Designing a small helical binder for a DUF4288 protein

The site on this DUF4288 domain-containing protein from Bacteroidota posed a problem of mixed chemistry. Greasy and aromatic side chains lay among acids, amides and hydroxyls, so a binder had to cover nonpolar surface without stranding the polar groups beside it.

Target sequence: MKKITLYEFESPNIKISMKVYFNDRNELIFDGYDIGKTVNELMGDSDYEYQYTIQFEEAKKIANLFNVNIDEKIAFLKEIKSRFNENDAYSKFGRFMRENNIEFESFTWS

Starting binder, 77 residues: QERSRLEDLSPEERLAFFETYVKIAREIVRSPLPLAEKIARLERLRRRYYRYAGSGNPLVEQFDAELDEELAEQERQ

The predicted pose of the binder on its target:
Amino acid sequence: MKKITLYEFESPNIKISMKVYFNDRNELIFDGYDIGKTVNELMGDSDYEYQYTIQFEEAKKIANLFNVNIDEKIAFLKEIKSRFNENDAYSKFGRFMRENNIEFESFTWS
Amino acid sequence: QERSRLEDLSPEERLAFFETYVKIAREIVRSPLPLAEKIARLERLRRRYYRYAGSGNPLVEQFDAELDEELAEQERQ
Repeated sequence: MKKITLYEFESPNIKISMKVYFNDRNELIFDGYDIGKTVNELMGDSDYEYQYTIQFEEAKKIANLFNVNIDEKIAFLKEIKSRFNENDAYSKFGRFMRENNIEFESFTWS
Repeated sequence: QERSRLEDLSPEERLAFFETYVKIAREIVRSPLPLAEKIARLERLRRRYYRYAGSGNPLVEQFDAELDEELAEQERQ
């Protein structure tokens, strides 16, 4: 499935990438990572990866809130991008889901 | 003579680095870790951040105050 980039920042000292897509199990994935020497210094020699996993039935609730047909998956992912496309997208999407009682799993790697 | 790491980052890099700090700091405070461990990890994170970014940024100060209040609320519960 095609991945839609929500936000991308590239520089010598820090790179940030956030993408959304449906995986092979039809789960909505918000996948992000921050890398670079600034991040390594802050984390004590590691990068920072962060992810939401949203089951299809919960993603359907999001599509309904956006007035988008979830079967039009690319249109749905682009609607997410239209609303969540800045460096704070991870925090804002998480807040949006909590405020609207959307269940999700979150996971970070360090 | 030790020089400020702030001079190594462009203005755009400083904003991006702040948002990375925000994400990590929130994860610590909202984790299931024991309160003492949250405090210790947050102190270490902040020392590293301020060494790199310097002090006196009002946005950072506002975020830190909001996060400290969130942690203080956990202590009362």

The binder's first helix ran from target F9 and N13, past D34, toward Y90, while its second helix lay against target E41 and L42. Each mutant carried several swaps, all in the binder, and was compared with the incumbent, the best design up to that point. All structures and effects on binding were computational judgments from modelling the interface, and none was measured.

The first mutant, K23R with Y52L, was predicted to be helpful and became the incumbent. Arginine kept lysine's salt bridge to target D34 and added hydrogen bonds to target Y50 and N87, plausibly because its broad guanidinium group can serve several acceptors at once. Leucine still touched target E41 but left T38, which binder L6 now reached. Neither swap could be credited alone.

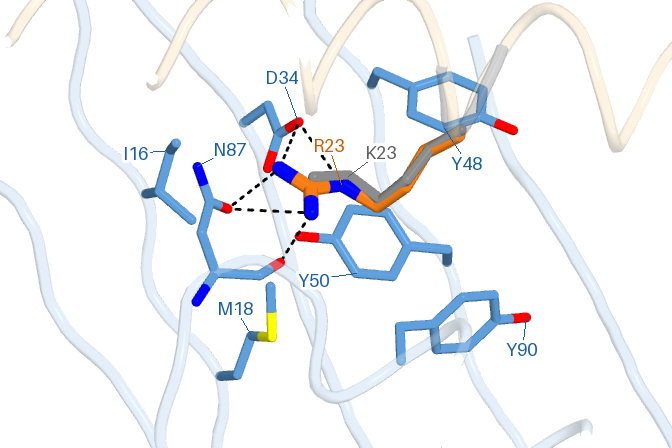
K23R near target D34, Y50, N87 and Y90, with the old side chain gray, the new one orange and target residues blue. In every panel, a dashed line is a polar contact in that particular model; the description keeps to bonds found in a majority of the models.

R5S, R23K, E27D and R30D together were predicted to be harmless but no gain, and the incumbent stayed. Lysine held target D34 but gave up the hydrogen bonds to Y50 and N87. Meanwhile, positive charges near target K37 and R98 disappeared, and the new S5 and D27 hydrogen-bonded to target K37 and T108, respectively. Gains and losses may have cancelled.

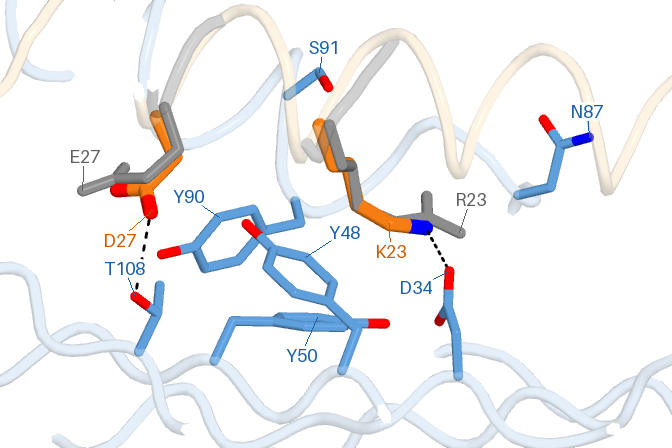
R23K and E27D near target D34, Y50, N87 and T108.

With L6A and F17A, predicted affinity was essentially unchanged, and neither swap was kept. The leucine had lain against target K37, T38 and E41, and the phenylalanine against I14, T38 and L42. The alanines lost nearly all of this, though binder T20 and Y49 picked up target L42. Both large side chains therefore seemed dispensable.

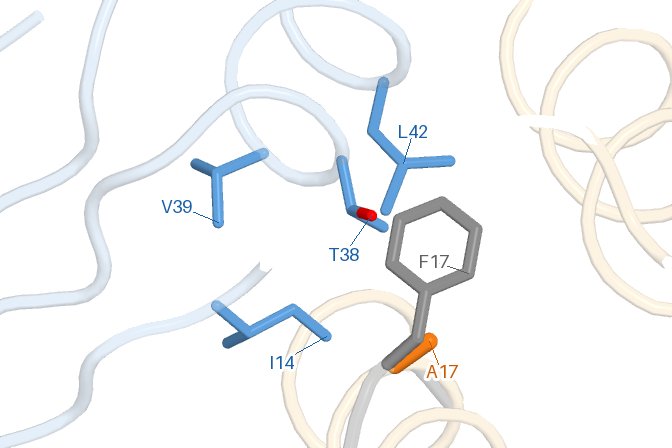
F17A beside target I14, T38 and L42.

The mutant carrying R5Y, L15M, F17N and E19D underperformed in silico. Tyrosine rested on target K37, methionine made no lasting contact, and aspartate gained a hydrogen bond to target N87. Asparagine bonded to target T38 but left L42. Since alanine had been tolerated at binder position 17, any cost there more likely came from placing a polar amide beside nonpolar surface than from losing bulk.

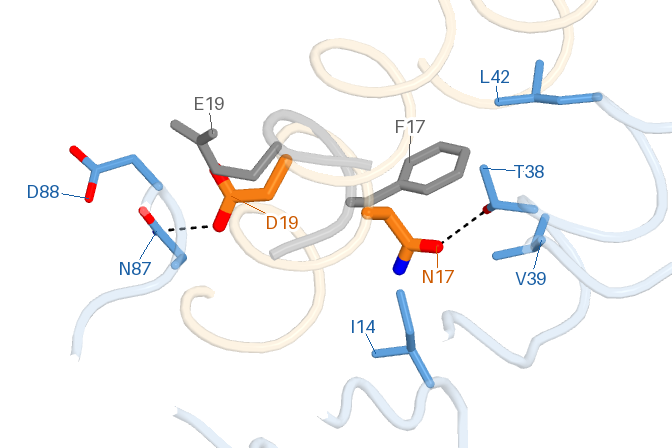
F17N and E19D near target I14, T38, L42 and N87.

Predicted affinity fell with L9H, E13F, R26N and Y49Q. Binder E13 had hydrogen-bonded to target S11 and to both the side chain and backbone of N13, which a phenyl ring cannot do. Histidine also lost leucine's contacts with target N13 and T38, asparagine lost the bond to S91, and position 49 stayed at the margin of L42. These lost interactions offered several possible causes.

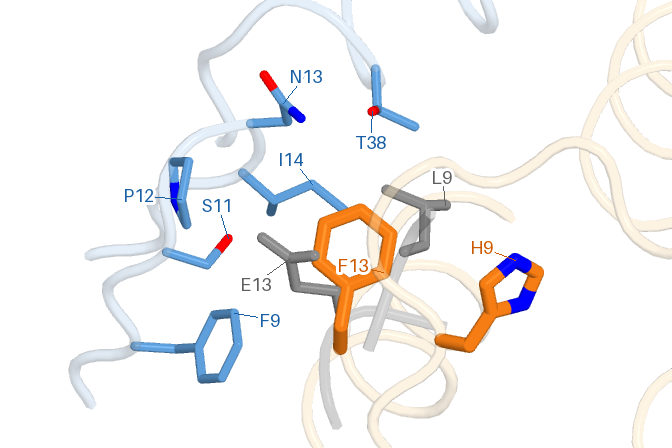
E13F and L9H near target F9, S11, N13 and T38.

L15Q, T20D and R48Y were predicted to be severely harmful, and the model could not place this binder reliably. In the incumbent, L15 had only grazed the target, but T20 had hydrogen-bonded to target D34 and R48 to the backbone of L42. An aspartate facing D34 would probably be repelled, and tyrosine might not reproduce arginine's backbone bond.

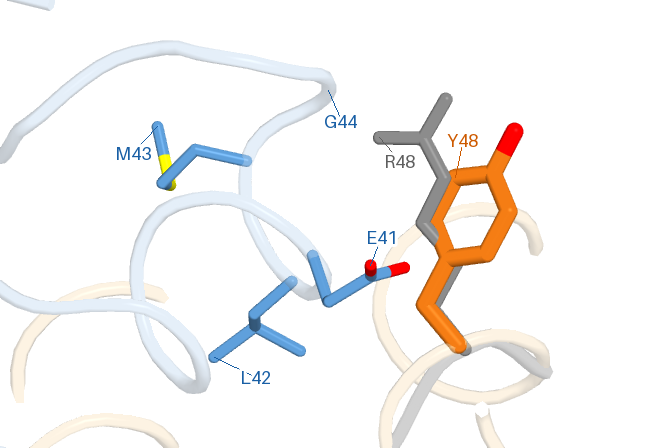
R48Y near target E41, L42 and M43, with the mutant laid onto the earlier design's pose.

A16E, F17H and E27K ranked far worse in the predictions. The binder shifted, and glutamate bonded to target S11 and N13 where alanine had nestled against F9 and I14. Histidine left target I14 and L42 for a bond to E41, while lysine left T108 for a salt bridge with D34. The new polar bonds apparently did not repay the loss of the original fit.

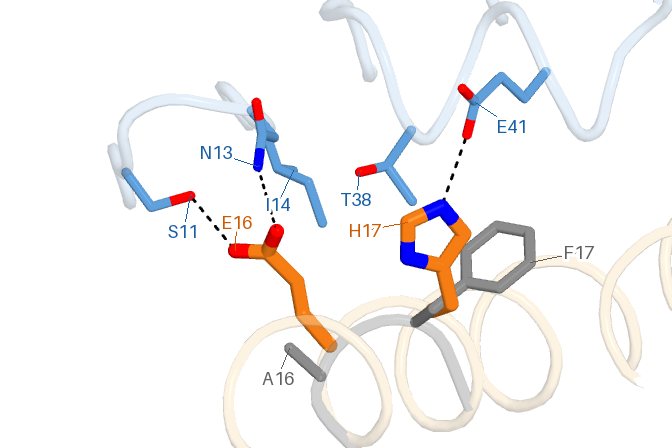
A16E and F17H near target S11, N13, T38 and E41, with the old binder laid onto the new pose.

The pair I24S and L52R was expected to reduce affinity sharply. No trustworthy binding arrangement emerged, so only the old contacts offered clues. Isoleucine had covered target M43 and Y48, a nonpolar patch that a small, polar serine would probably leave exposed. Arginine might have paired with target E41, which leucine had touched, but nothing showed that it did.

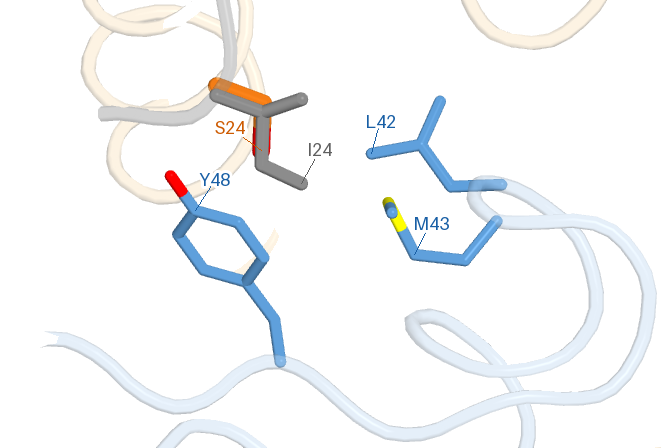
I24S beside target L42, M43 and Y48, with the mutant laid onto the earlier design's pose.

Predicted affinity dropped steeply with E12F and E13R. Both glutamates had lain against target F9, and in the shifted complex the new phenylalanine merely brushed target N13. Arginine abandoned the bonds to target S11 and N13 and formed a salt bridge with E41, close to the like charge of K37. Reversing the charge at binder position 13 may have removed an anchor that held the helix in register.

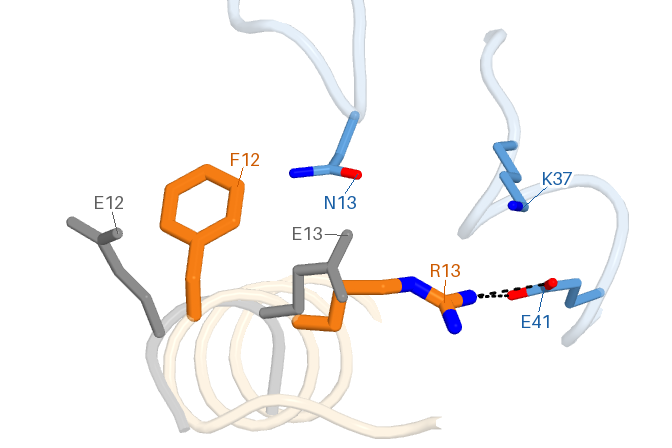
E13R and E12F near target N13, K37 and E41, with the old binder laid onto the new pose.

R5N, R23K and E27I underperformed badly in silico. Asparagine made no persistent contact, while lysine retained bonds to target D34, Y50 and N87. Isoleucine moved from target T108 onto Y48, Y50 and Y90, and binder R26 lost its bond to target S91. R23K had been tolerated earlier, which cast suspicion on the other swaps, but the contacts did not explain so large a decline.

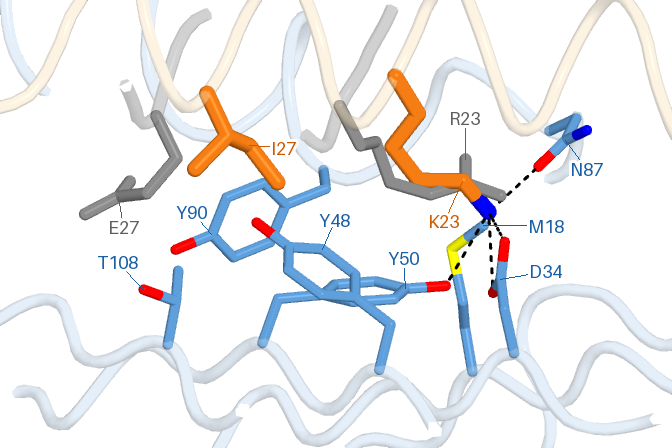
R23K and E27I near target D34, Y48, Y50 and Y90.

E13Q with L52Y was also predicted to be very harmful. Tyrosine, the starting residue, touched target E41 just as leucine had. Glutamine kept the hydrogen bond to target S11 but lost those to N13. Because glutamine is nearly the same shape as glutamate, this suggested a need for the carboxylate itself, although the reversion at binder position 52 may have contributed.

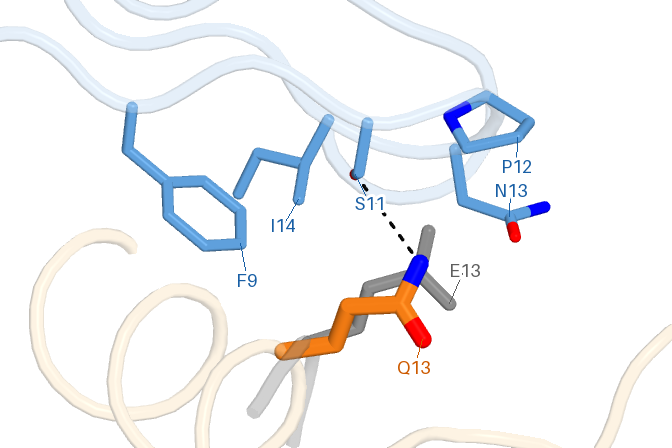
E13Q beside target F9, S11 and N13.

S4L, E12G and L35V outperformed the incumbent in silico, and all three were carried forward. Serine had made no stable contact, whereas leucine settled on target K37 and T38, taking over surface that binder L6 vacated. Leucine suits the carbon stem of a lysine and the methyl of a threonine, so this was a plausible source of the gain. Glycine largely gave up target F9, and position 35 remained outside the interface.

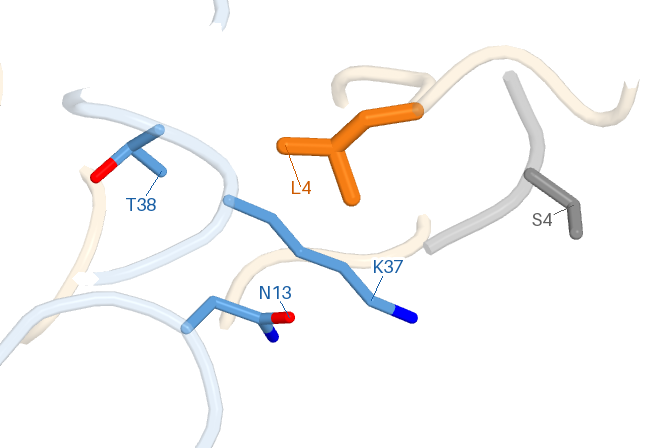
S4L near target N13, K37 and T38, with the old binder laid onto the new pose.

E19Q, R26E, E27G and Y49H were expected to enhance affinity, making this mutant the new incumbent. Glutamine touched target D88 as well as N87, perhaps because a neutral amide approaches an acid more easily than glutamate does. E26 took over the bond to target S91 from E27, whose replacement by glycine left little contact. Histidine stayed on target L42, and binder T20 switched its hydrogen bond from target N87 back to D34. The benefit belonged to the set as a whole.

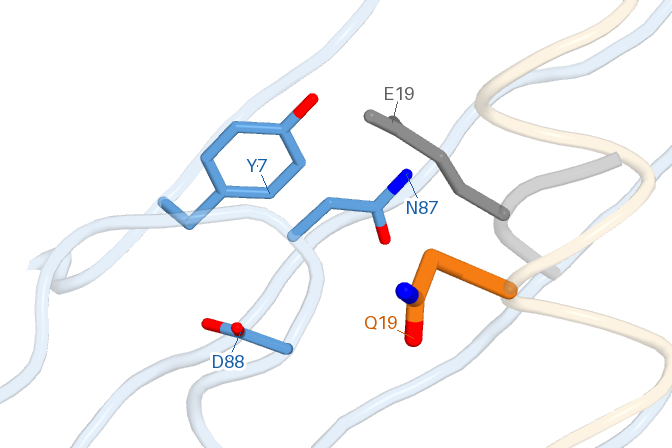
E19Q beside target N87 and D88.

E13F with I24L ranked far worse computationally, and its binding geometry was left uncertain. Phenylalanine again removed the group that had bonded to target S11 and N13. Leucine preserved the greasy character of the isoleucine on target L42, M43 and Y48, but branched differently. E13F was the likelier culprit given the earlier mutants, though a shape requirement at binder position 24 remained possible.

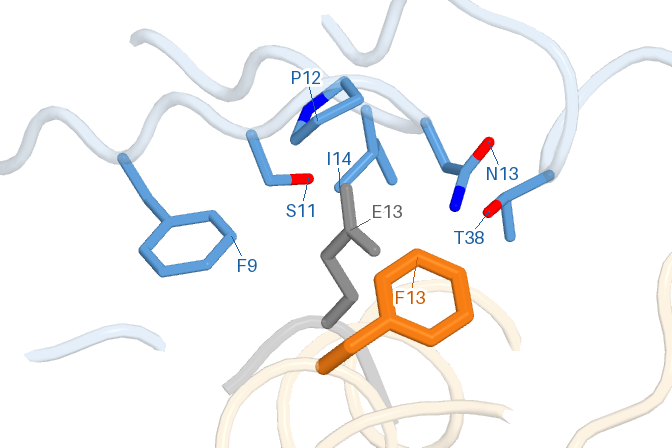
E13F near target F9, S11 and N13.

A16F, R23Q and L52H lowered predicted affinity greatly, leaving no dependable model of the complex. Alanine had fitted against target F9 and I14, where a ring might not have had room. Glutamine lacked the charge for arginine's salt bridge to target D34, and histidine replaced the leucine beside E41. Their separate costs could not be distinguished.

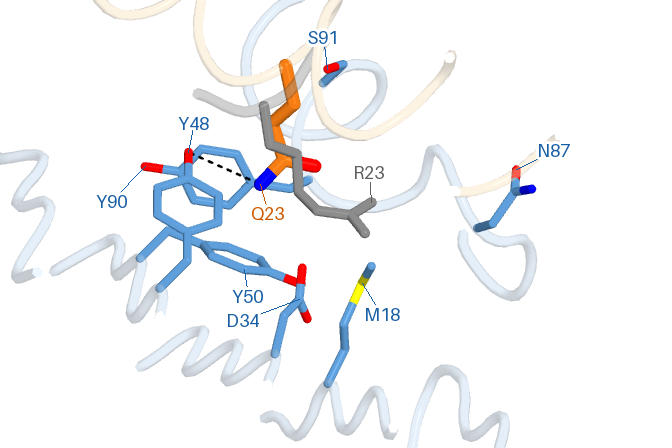
R23Q among target M18, D34, Y50, N87 and Y90.

G12E and F17V were predicted to be neutral and were not adopted. Glutamate regained contact with target F9, while valine kept T38 but fell short of L42, which binder L52 now touched. As with alanine earlier, a smaller nonpolar residue appeared sufficient at binder position 17.

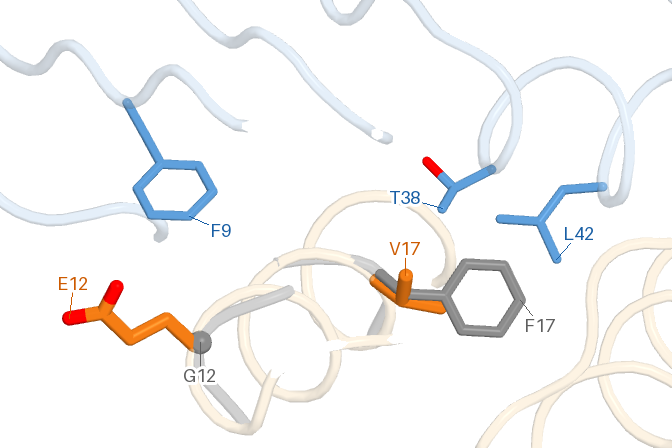
F17V and G12E near target F9, T38 and L42.

The best design overall thus carried S4L, E12G, E19Q, K23R, R26E, E27G, L35V, Y49H and Y52L. It ranked far better than the start in silico, and its interface was modelled with confidence.

Final sequence: QERLRLEDLSPGERLAFFQTYVRIAEGIVRSPLPVAEKIARLERLRRRHYRLAGSGNPLVEQFDAELDEELAEQERQ

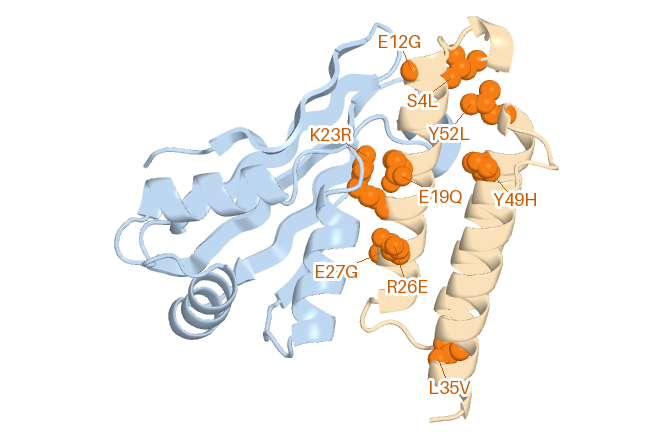
The whole final complex, with the target pale blue, the binder pale orange and side chains that differ from the start as orange spheres.

Although no swap was tested alone, the predictions favored a binder with polar anchors flanking a nonpolar middle. They most consistently preferred glutamate at binder position 13, bonded to target S11 and N13. They also favored a positive residue at 23, probably best as arginine, facing target D34, Y50 and N87, with threonine at 20 beside D34. Between the anchors, the better designs kept a small alanine at 16 against target F9 and I14 and a nonpolar residue of flexible size at 17. Isoleucine at 24 covered target L42, M43 and Y48.

At the edges, the predictions favored leucine at binder position 4 over target K37 and T38, neutral glutamine at 19 beside D88, glutamate at 26 for S91, and leucine at 52 by E41. They argued for avoiding replacement of binder E13, an acid opposite target D34, bulk or charge at 16, polar residues at 17 or 24, and lysine or isoleucine at 27.